A leucine sits at the center of this binding site, in a loop of the UPF0235 protein CMM60_13155 from Alphaproteobacteria. A 79-residue minibinder meets that loop and the neighboring strands with helices 1 and 3.

Target: MLANDAPFAAVSGGVNVRVRLTPKAARDAIGGTAKDARGITALKATVTAPPEGGKANKTLIGMLAKSWRLAKTSISVKSGLTHRQKTLLVEGDTEMLMKKLMSWMEGISG

Starting binder: SYSEELVDLIKDIIKQAYKILANLSKYSPELVAKLRSLMNRLFYMLRSGKASEKEIERMLREIDEVIEEIVEASERANQ

In silico complex, binder last:
Amino acid sequence: MLANDAPFAAVSGGVNVRVRLTPKAARDAIGGTAKDARGITALKATVTAPPEGGKANKTLIGMLAKSWRLAKTSISVKSGLTHRQKTLLVEGDTEMLMKKLMSWMEGISG
Amino acid sequence: SYSEELVDLIKDIIKQAYKILANLSKYSPELVAKLRSLMNRLFYMLRSGKASEKEIERMLREIDEVIEEIVEASERANQ
């Protein structure tokens, strides 16, 4: 069950991250959180890349890997390849990753 | 033939579906069976050469939605 306050969920082998991706934007940026109609919290991101051919997804992963200081290969799209609402998997030690990502999220919110 | 964008999406969906079947199949046998059925239908549509781009896109969205349901089921199992 995803928490309403954070876009992260602990899973076996890592952390699921919900993302709301806006392609064809003016900037590649990570912009806080948003809730969907179901009240589920997602991390907002924009990318300049178009959605076609997985280009937006690839750009998203690169941007997050840089921000999280993680290898790009540890981040993949788990679901939502056809939608702006996505679930990513970050592979690794679940407890360590949850702590890292929650701390990171506090830093971007000020 | 289909656009480059659609071909790339087909490849990505197939790749992800196989990853889900390999790694998350135990979390919902019913949803896994549905995913396998949709994949078989996708392959049939592709082999026939008669499915429109819109029909293929609809099938890909259905597959992606079932993948999401399996992912959600796996998250509940780990709570």
């Amino acid at each position: 069950m995803l928490a309403n306050d954070a876009p992260f969920a602990a899973v076996s082998g890592g952390v699921n991250v919900r993302v709301r991706l806006t392609p064809k934007a003016a900037r590649d940026a990570i912009g806080g959180t948003a809730k969907d109609a179901r009240g589920i919290t997602a991390l907002k991101a924009t990318v300049t890349a178009p959605p076609e051919g997985g280009k937006a997804n690839k750009t998203l992963i690169g941007m997050l890997a840089k921000s999280w200081r993680l290898a790009k290969t540890s981040i993949s799209v788990k679901s939502g390849l056809t939608h702006r609402q996505k679930t990513l998997l970050v592979e690794g030690d679940t407890e360590m990753l949850m702590k890292k990502l929650m701390s990171w999220m506090e830093g971007i919110s000020g | 033939s289909y656009s480059e964008e659609l071909v790339d999406l087909i490849k990505d969906i197939i790749k992800q579906a196989y990853k889900i079947l390999a790694n998350l199949s135990k979390y919902s046998p019913e949803l896994v069976a549905k995913l396998r059925s949709l994949m078989n239908r996708l392959f049939y549509m592709l082999r026939s050469g008669k499915a429109s781009e819109k029909e293929i896109e609809r099938m890909l969205r259905e597959i992606d939605e079932v993948i999401e349901e399996i992912v959600e089921a796996s998250e509940r199992a780990n709570q």

All structures here, and all gains, losses and ties in binding, are computational estimates rather than measurements. Each variant mutates the incumbent, the best binder so far, and its mutations carry forward only if it takes over.

## Variant 1: I13R/V71D/E75W

Binder I13 rests on the target's central leucine, L81, and on T82. Binder V71 meets target K78, and binder E75 hydrogen-bonds to target N16. Assume all three mutate: is binding predicted to drop?

Result: Yes, sharply, and no reliable pose emerges. Charging two hydrophobic contacts may contribute, as may losing the hydrogen bond.

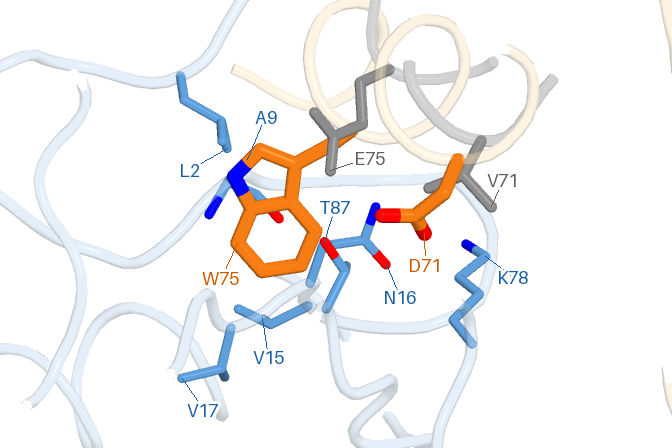
E75W and V71D overlaid on the earlier pose near target N16 and K78, with old side chains gray, new ones orange and target residues blue. Only one of the repeated predictions is pictured each time, with dashes for its possible hydrogen bonds; some don't hold up in repeat predictions, and the text doesn't count them.

## Variant 2: L60R/R61K

Both binder residues graze target T82, and R61 also brushes target H83. Could these mutations tighten the hold?

Result: No, the predicted hold is far looser, with no dependable pose. Such faint contacts don't explain it, though replacing leucine with arginine might disturb the binder's own packing.

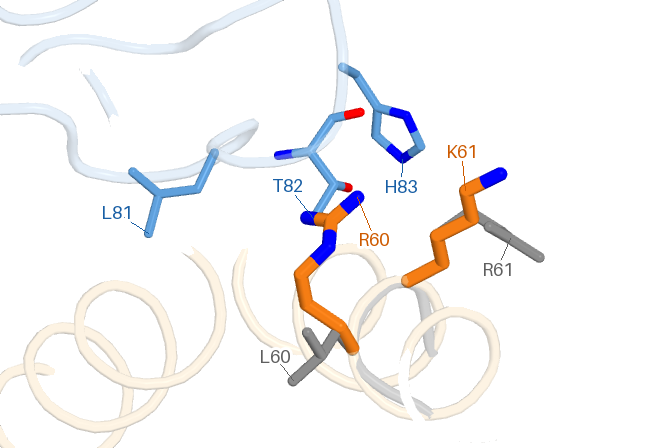
L60R/R61K on the earlier pose, beside target L81, T82 and H83.

## Variant 3: I13D/Y27N

Binder I13 lies against target L81 and T82, while binder Y27 has no steady partner. Does this variant outperform the incumbent?

Result: No, it is predicted to underperform badly, and its placement is uncertain. Aspartate probably pays a price for shedding water beside a leucine.

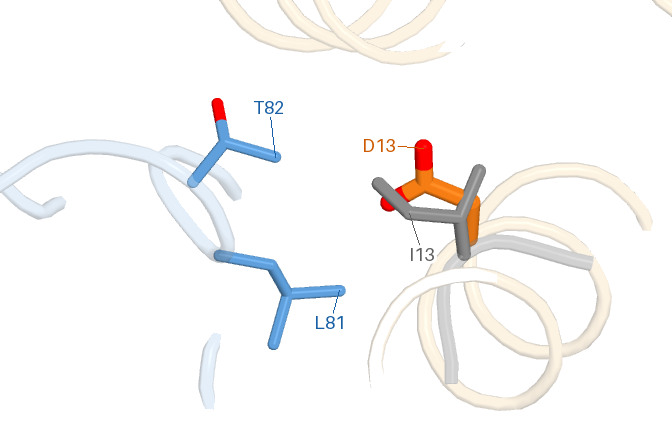
I13D on the earlier pose, beside target L81 and T82.

## Variant 4: R61E/E68W/E75R

Binder R61 skims the target loop, E68 touches target S79, and E75 bonds to target N16. Do these mutations improve affinity?

Result: No, predicted affinity is far poorer, without a convincing pose. Either charge reversal or the bulky tryptophan could be responsible.

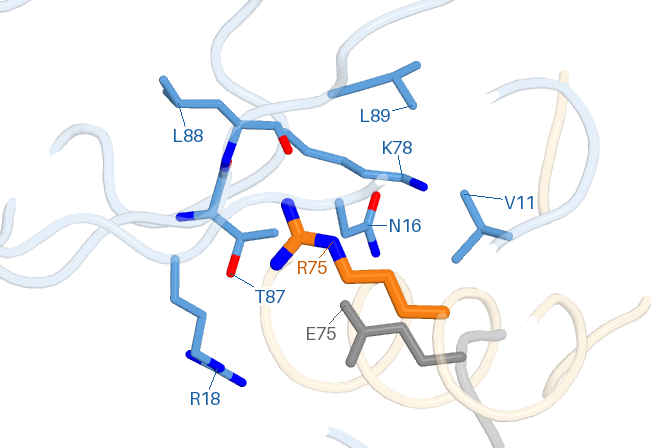
E75R on the earlier pose, near target V11, N16 and R18.

## Variant 5: E65S/E75P/N78Q

Binder E65 and N78 lightly touch the target, at its H83 and A10–S12 respectively, while E75 bonds to target N16. Does the binder become less sticky?

Result: Yes, it is modelled as much less sticky, with no clear pose. Proline cannot make glutamate's side-chain hydrogen bond and likely distorts helix 3.

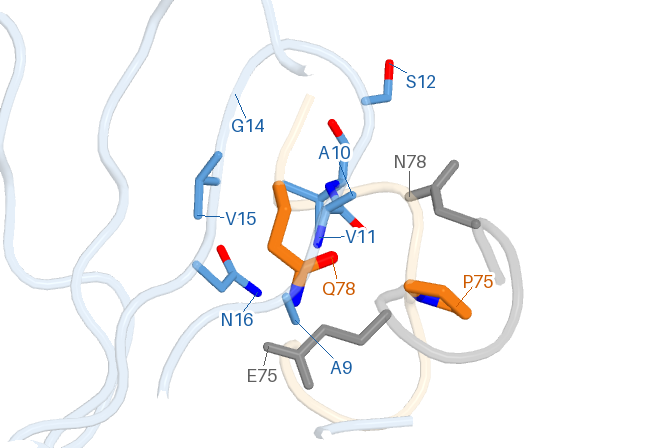
E75P and N78Q on the earlier pose, near target V11, S12 and N16.

## Variant 6: E5S/D12A/L24M

Binder E5 contacts target E52, while binder D12 and L24 graze target L81 and K78. With all three replaced, is binding predicted to drop?

Result: Yes, it is predicted to drop, and the pose becomes uncertain. These modest contacts offer no clear explanation.

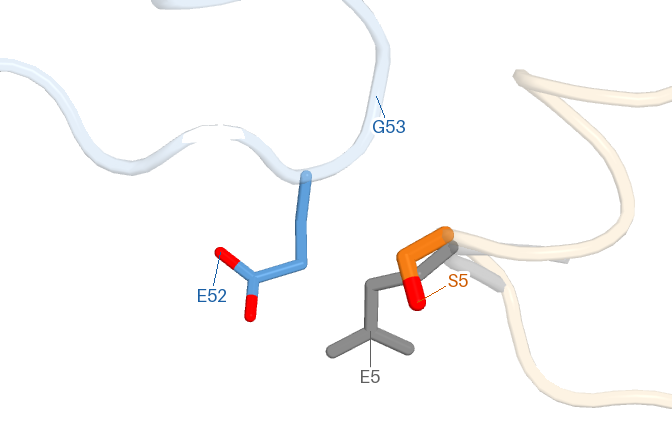
E5S on the earlier pose, beside target E52 and G53.

## Variant 7: D64S/I67L/E72D

Binder D64 hydrogen-bonds to the target's G80–T82 backbone, I67 touches target S79, and E72 forms salt bridges with target R18 and R38. Could this trio grip more tightly?

Result: No, the computed grip is far looser, with no trustworthy pose. The shorter side chains at 64 and 72 may miss their partners.

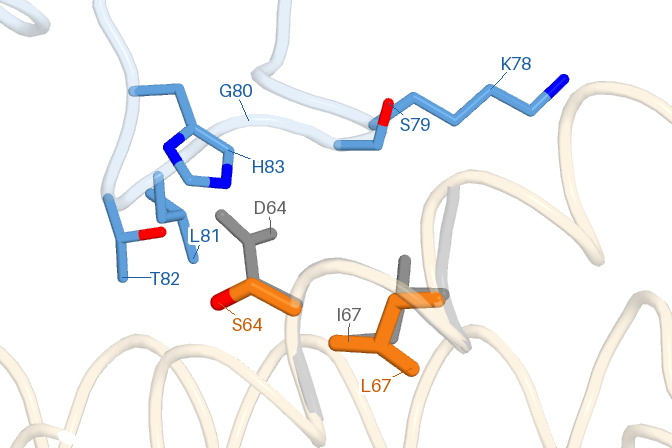
D64S and I67L on the earlier pose, along target K78–H83.

## Variant 8: L24I/E72A/R76K

Binder E72 pairs with target R18 and R38, whereas binder L24 and R76 make little or no contact. Does this variant beat the incumbent?

Result: No, it is predicted to underperform, and no reliable pose appears. Alanine cannot form salt bridges, a plausible cause.

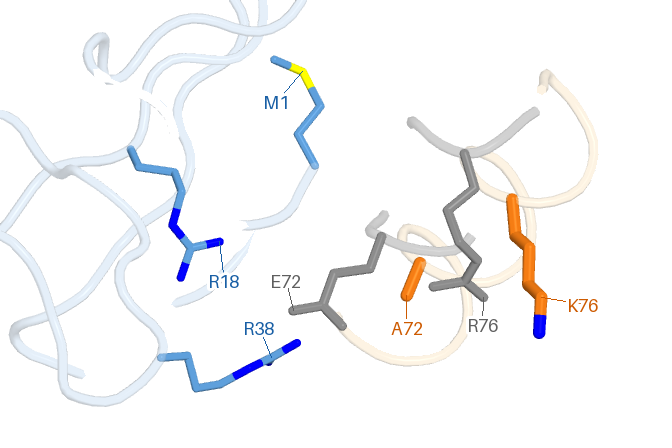
E72A and R76K with target M1, R18 and R38.

## Variant 9: E65H/E68L

Binder E65 brushes target H83, and binder E68 rests on target S79. Does swapping these acids give better affinity?

Result: No, predicted affinity is poorer and the placement doubtful. The contacts leave the reason open.

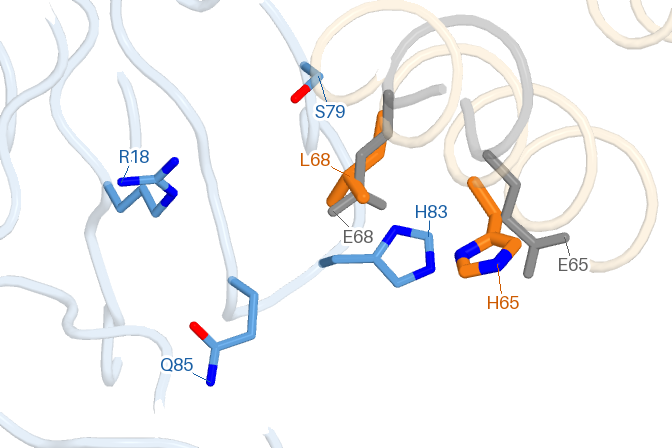
E65H/E68L with target R18, S79, H83 and Q85.

## Variant 10: E5D/D12Q

Binder E5 sits against target E52, another acid, and binder D12 just reaches target L81. Is this variant less sticky?

Result: No, it is predicted to be stickier and becomes the incumbent. Binder D5 touches target E52 and G53 and forms a salt bridge with target K55. Binder Q12 leans on target L81 and hydrogen-bonds to the target's G53 backbone. The shorter acid may be better positioned, while glutamine adds reach and a hydrogen-bond donor.

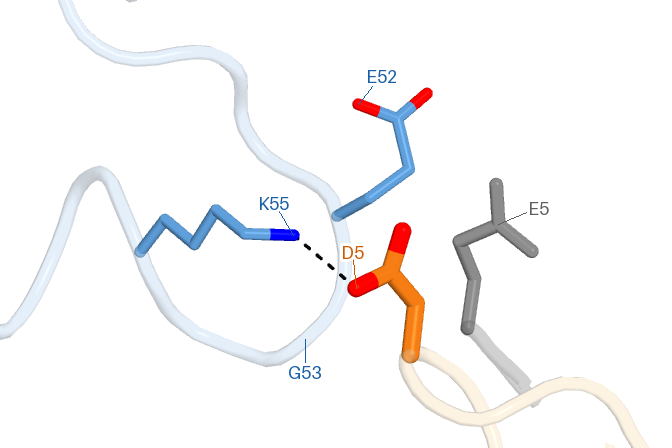
E5D with target E52, G53 and K55.

## Variant 11: E65R/V71T

Binder E65 grazes target H83, and binder V71 presses against target K78. Suppose both mutate: is binding predicted to fall?

Result: Yes, steeply. Binder R65 still grazes target H83, but binder T71 has no steady contact. The pose shifts, and binder D5 trades its salt bridge from target K55 to K58. Threonine resembles valine in shape, so its hydroxyl may simply be a poor match for lysine's hydrocarbon stem.

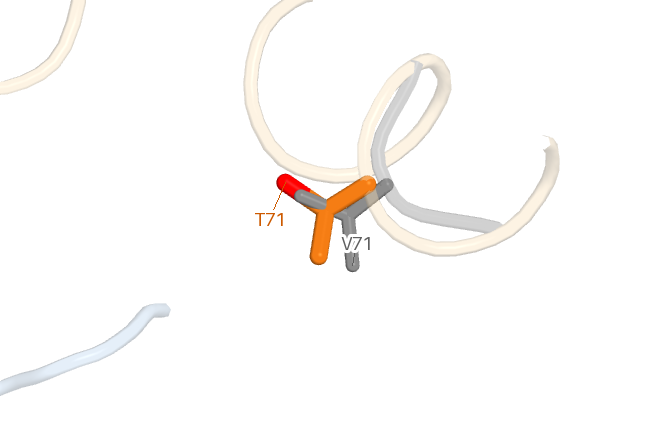
V71T with the old binder overlaid on the new pose and no target residue close enough to draw.

## Variant 12: D5N/Q12Y/V71P

Binder D5, Q12 and V71 engage target K55, G53 and K78, respectively. Could these replacements strengthen the hold?

Result: No, the modelled hold is far weaker, with no settled pose. Losing a charge, losing glutamine's amide and putting proline in a helix could each hurt.

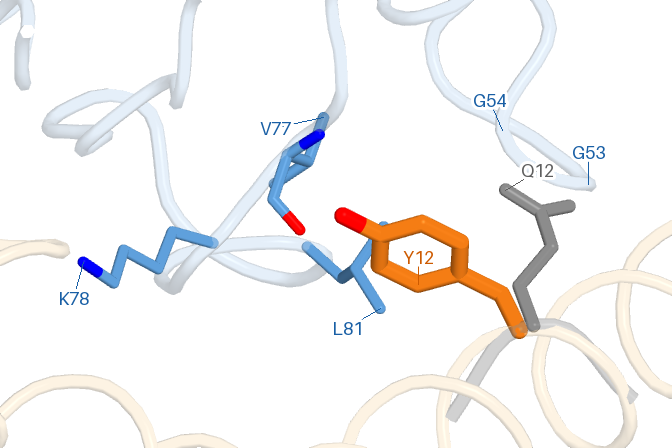
Q12Y on the earlier pose, near target G53, G54 and L81.

## Variant 13: I13F/L24A/I67T

In the incumbent, I13 contacts target L81, L24 skims target K78, and I67 meets target S79. Does this variant bind better?

Result: Yes, it is predicted to outperform, and all three mutations carry forward. Binder F13 covers target L81 and T82, T67 keeps the contact with target S79, and A24 has no steady partner. Binder Q12 gains hydrogen bonds to target N57 and the G54 backbone, while binder L9 moves from target T82 to G53. The larger ring may fit the loop better, though its effect isn't isolated.

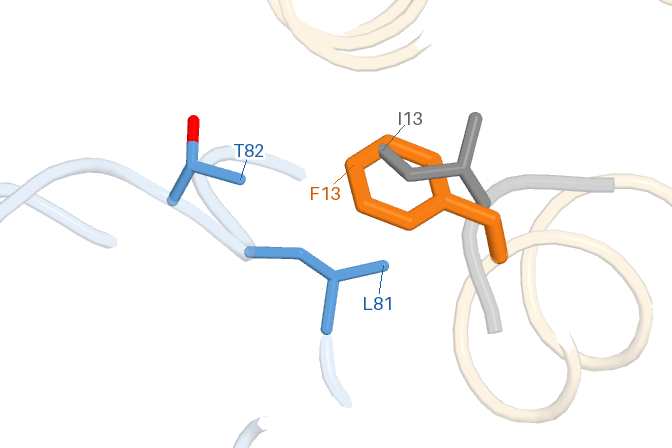
I13F with target L81 and T82.

## Variant 14: L9S/K19L/T67N

Binder L9 touches target G53, K19 forms a salt bridge with target E91, and T67 meets target S79. Does affinity improve on the incumbent's?

Result: No, computed affinity is much poorer, and the pose is unreliable. Losing leucine's packing or lysine's charge may explain it.

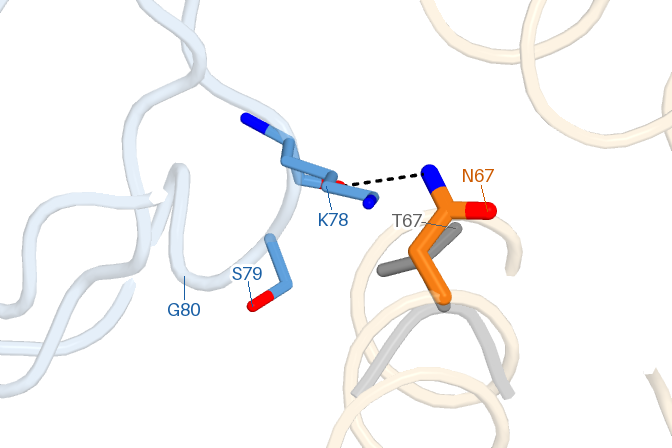
T67N with target K78, S79 and G80.

## Variant 15: K26E/M59Q/E68M

Binder K26 hydrogen-bonds to the target's S12 backbone, M59 has no steady contact, and E68 now only brushes target S79 and H83. Does the binder lose stickiness?

Result: No, it is predicted to be stickier and takes over as incumbent. Binder M68 nestles against target S79, G80 and H83, and binder D64 gains a hydrogen bond to that histidine. Binder E26 merely grazes target S12. Flexible methionine may fit where the earlier tryptophan and leucine do not, although each comes with other mutations.

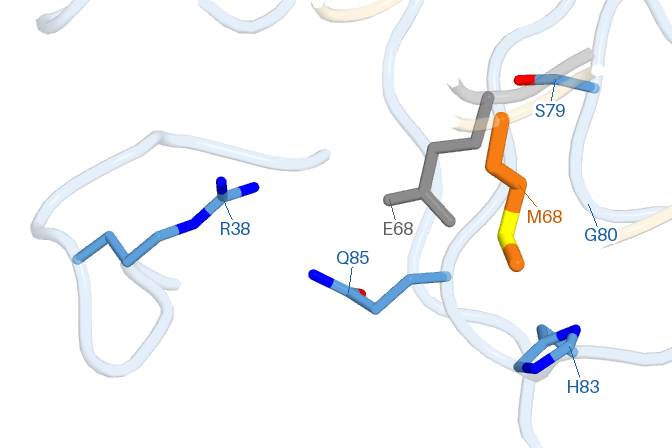
E68M with target S79, G80 and H83.

## Variant 16: L9E/D64L

Binder L9 rests on target G53, while binder D64 bonds to the target loop's backbone and its T82 and H83 side chains. Assume both change: is binding predicted to drop?

Result: Yes, heavily, leaving no credible pose. Leucine's side chain cannot accept those hydrogen bonds, and the new charge at position 9 may add to the cost.

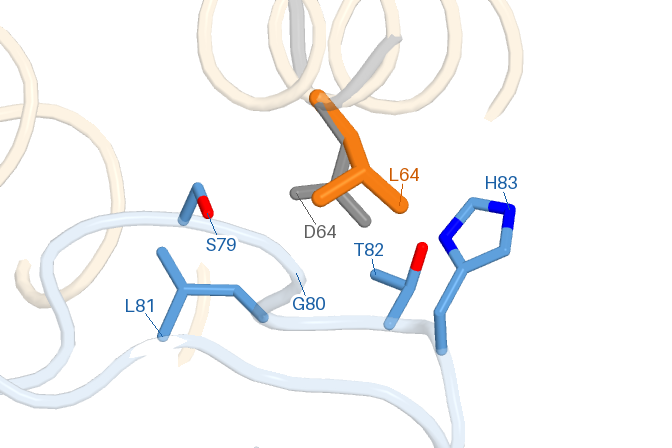
D64L on the earlier pose, beside target S79–H83.

## Variant 17: L9V/D64E/E75R

Binder L9 and D64 have those same partners, and binder E75 engages target N16 and R18. Could these mutations give a tighter hold?

Result: No, a far looser hold is predicted, with uncertain placement. Glutamate may be too long for the loop, and arginine may repel target R18.

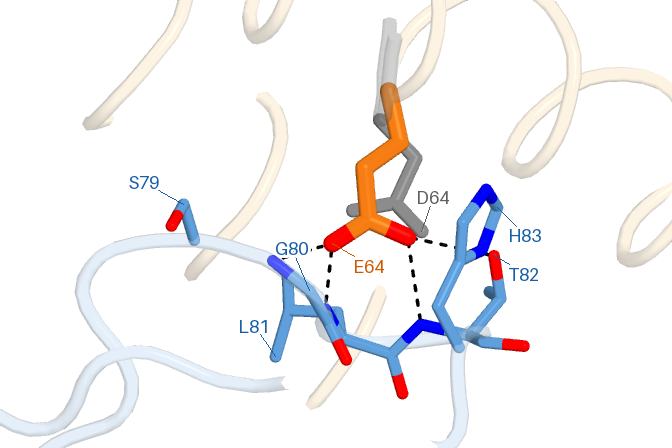
D64E with target S79–H83.

## Variant 18: R41K/E57R

Neither binder residue steadily contacts the target. Does this variant outperform the incumbent?

Result: No, they are predicted to perform alike, so the incumbent stays. Neither new side chain finds a steady partner, which likely explains the tie, despite some reshuffled contacts along helix 1.

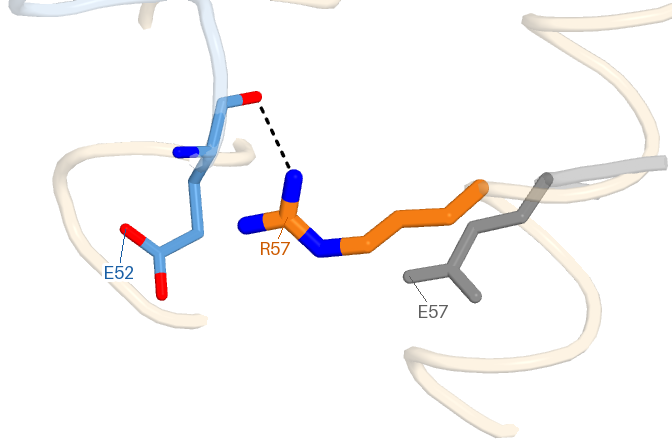
E57R with target E52.

## What this target wants

The best design overall is variant 15: SYSEDLVDLIKQFIKQAYKILANASEYSPELVAKLRSLMNRLFYMLRSGKASEKEIERQLREIDEVTMEIVEASERANQ

It carries E5D/D12Q/I13F/L24A/K26E/M59Q/I67T/E68M and is predicted to bind far better than the start, with a confidently modelled interface.

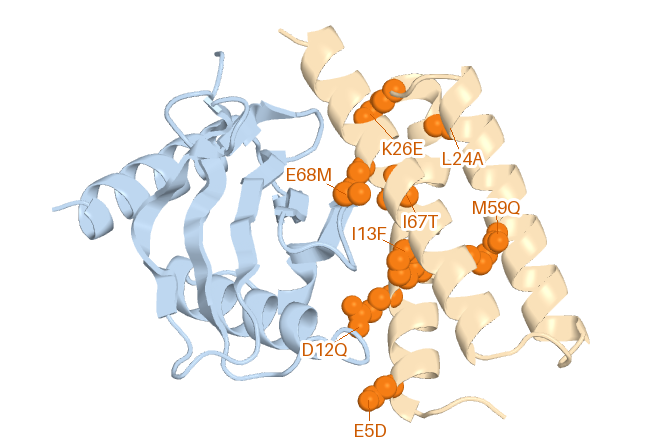
The final complex, with the target pale blue, the binder pale orange and side chains that differ from the start as orange spheres.

Because every variant combines mutations, preferences at single positions remain inferences. At the target's S79–H83 stretch, the predictions favor aspartate at binder position 64 to collect hydrogen bonds, with phenylalanine at 13 and methionine at 68 packing nearby. Nonpolar valine at 71 suits target K78.

Around that center, they favor polar partners. Binder glutamines 12 and 16 bond to the target's backbone. Binder acids D5, D8, E72 and E75 pair with target K55, K58, R38 and R18, respectively, and binder K19 pairs with target E91.

The predictions argue against replacing binder D64, L9 or L60, putting charge at 13 or polarity at 71, altering the glutamates at 72 and 75, and placing proline in helix 3.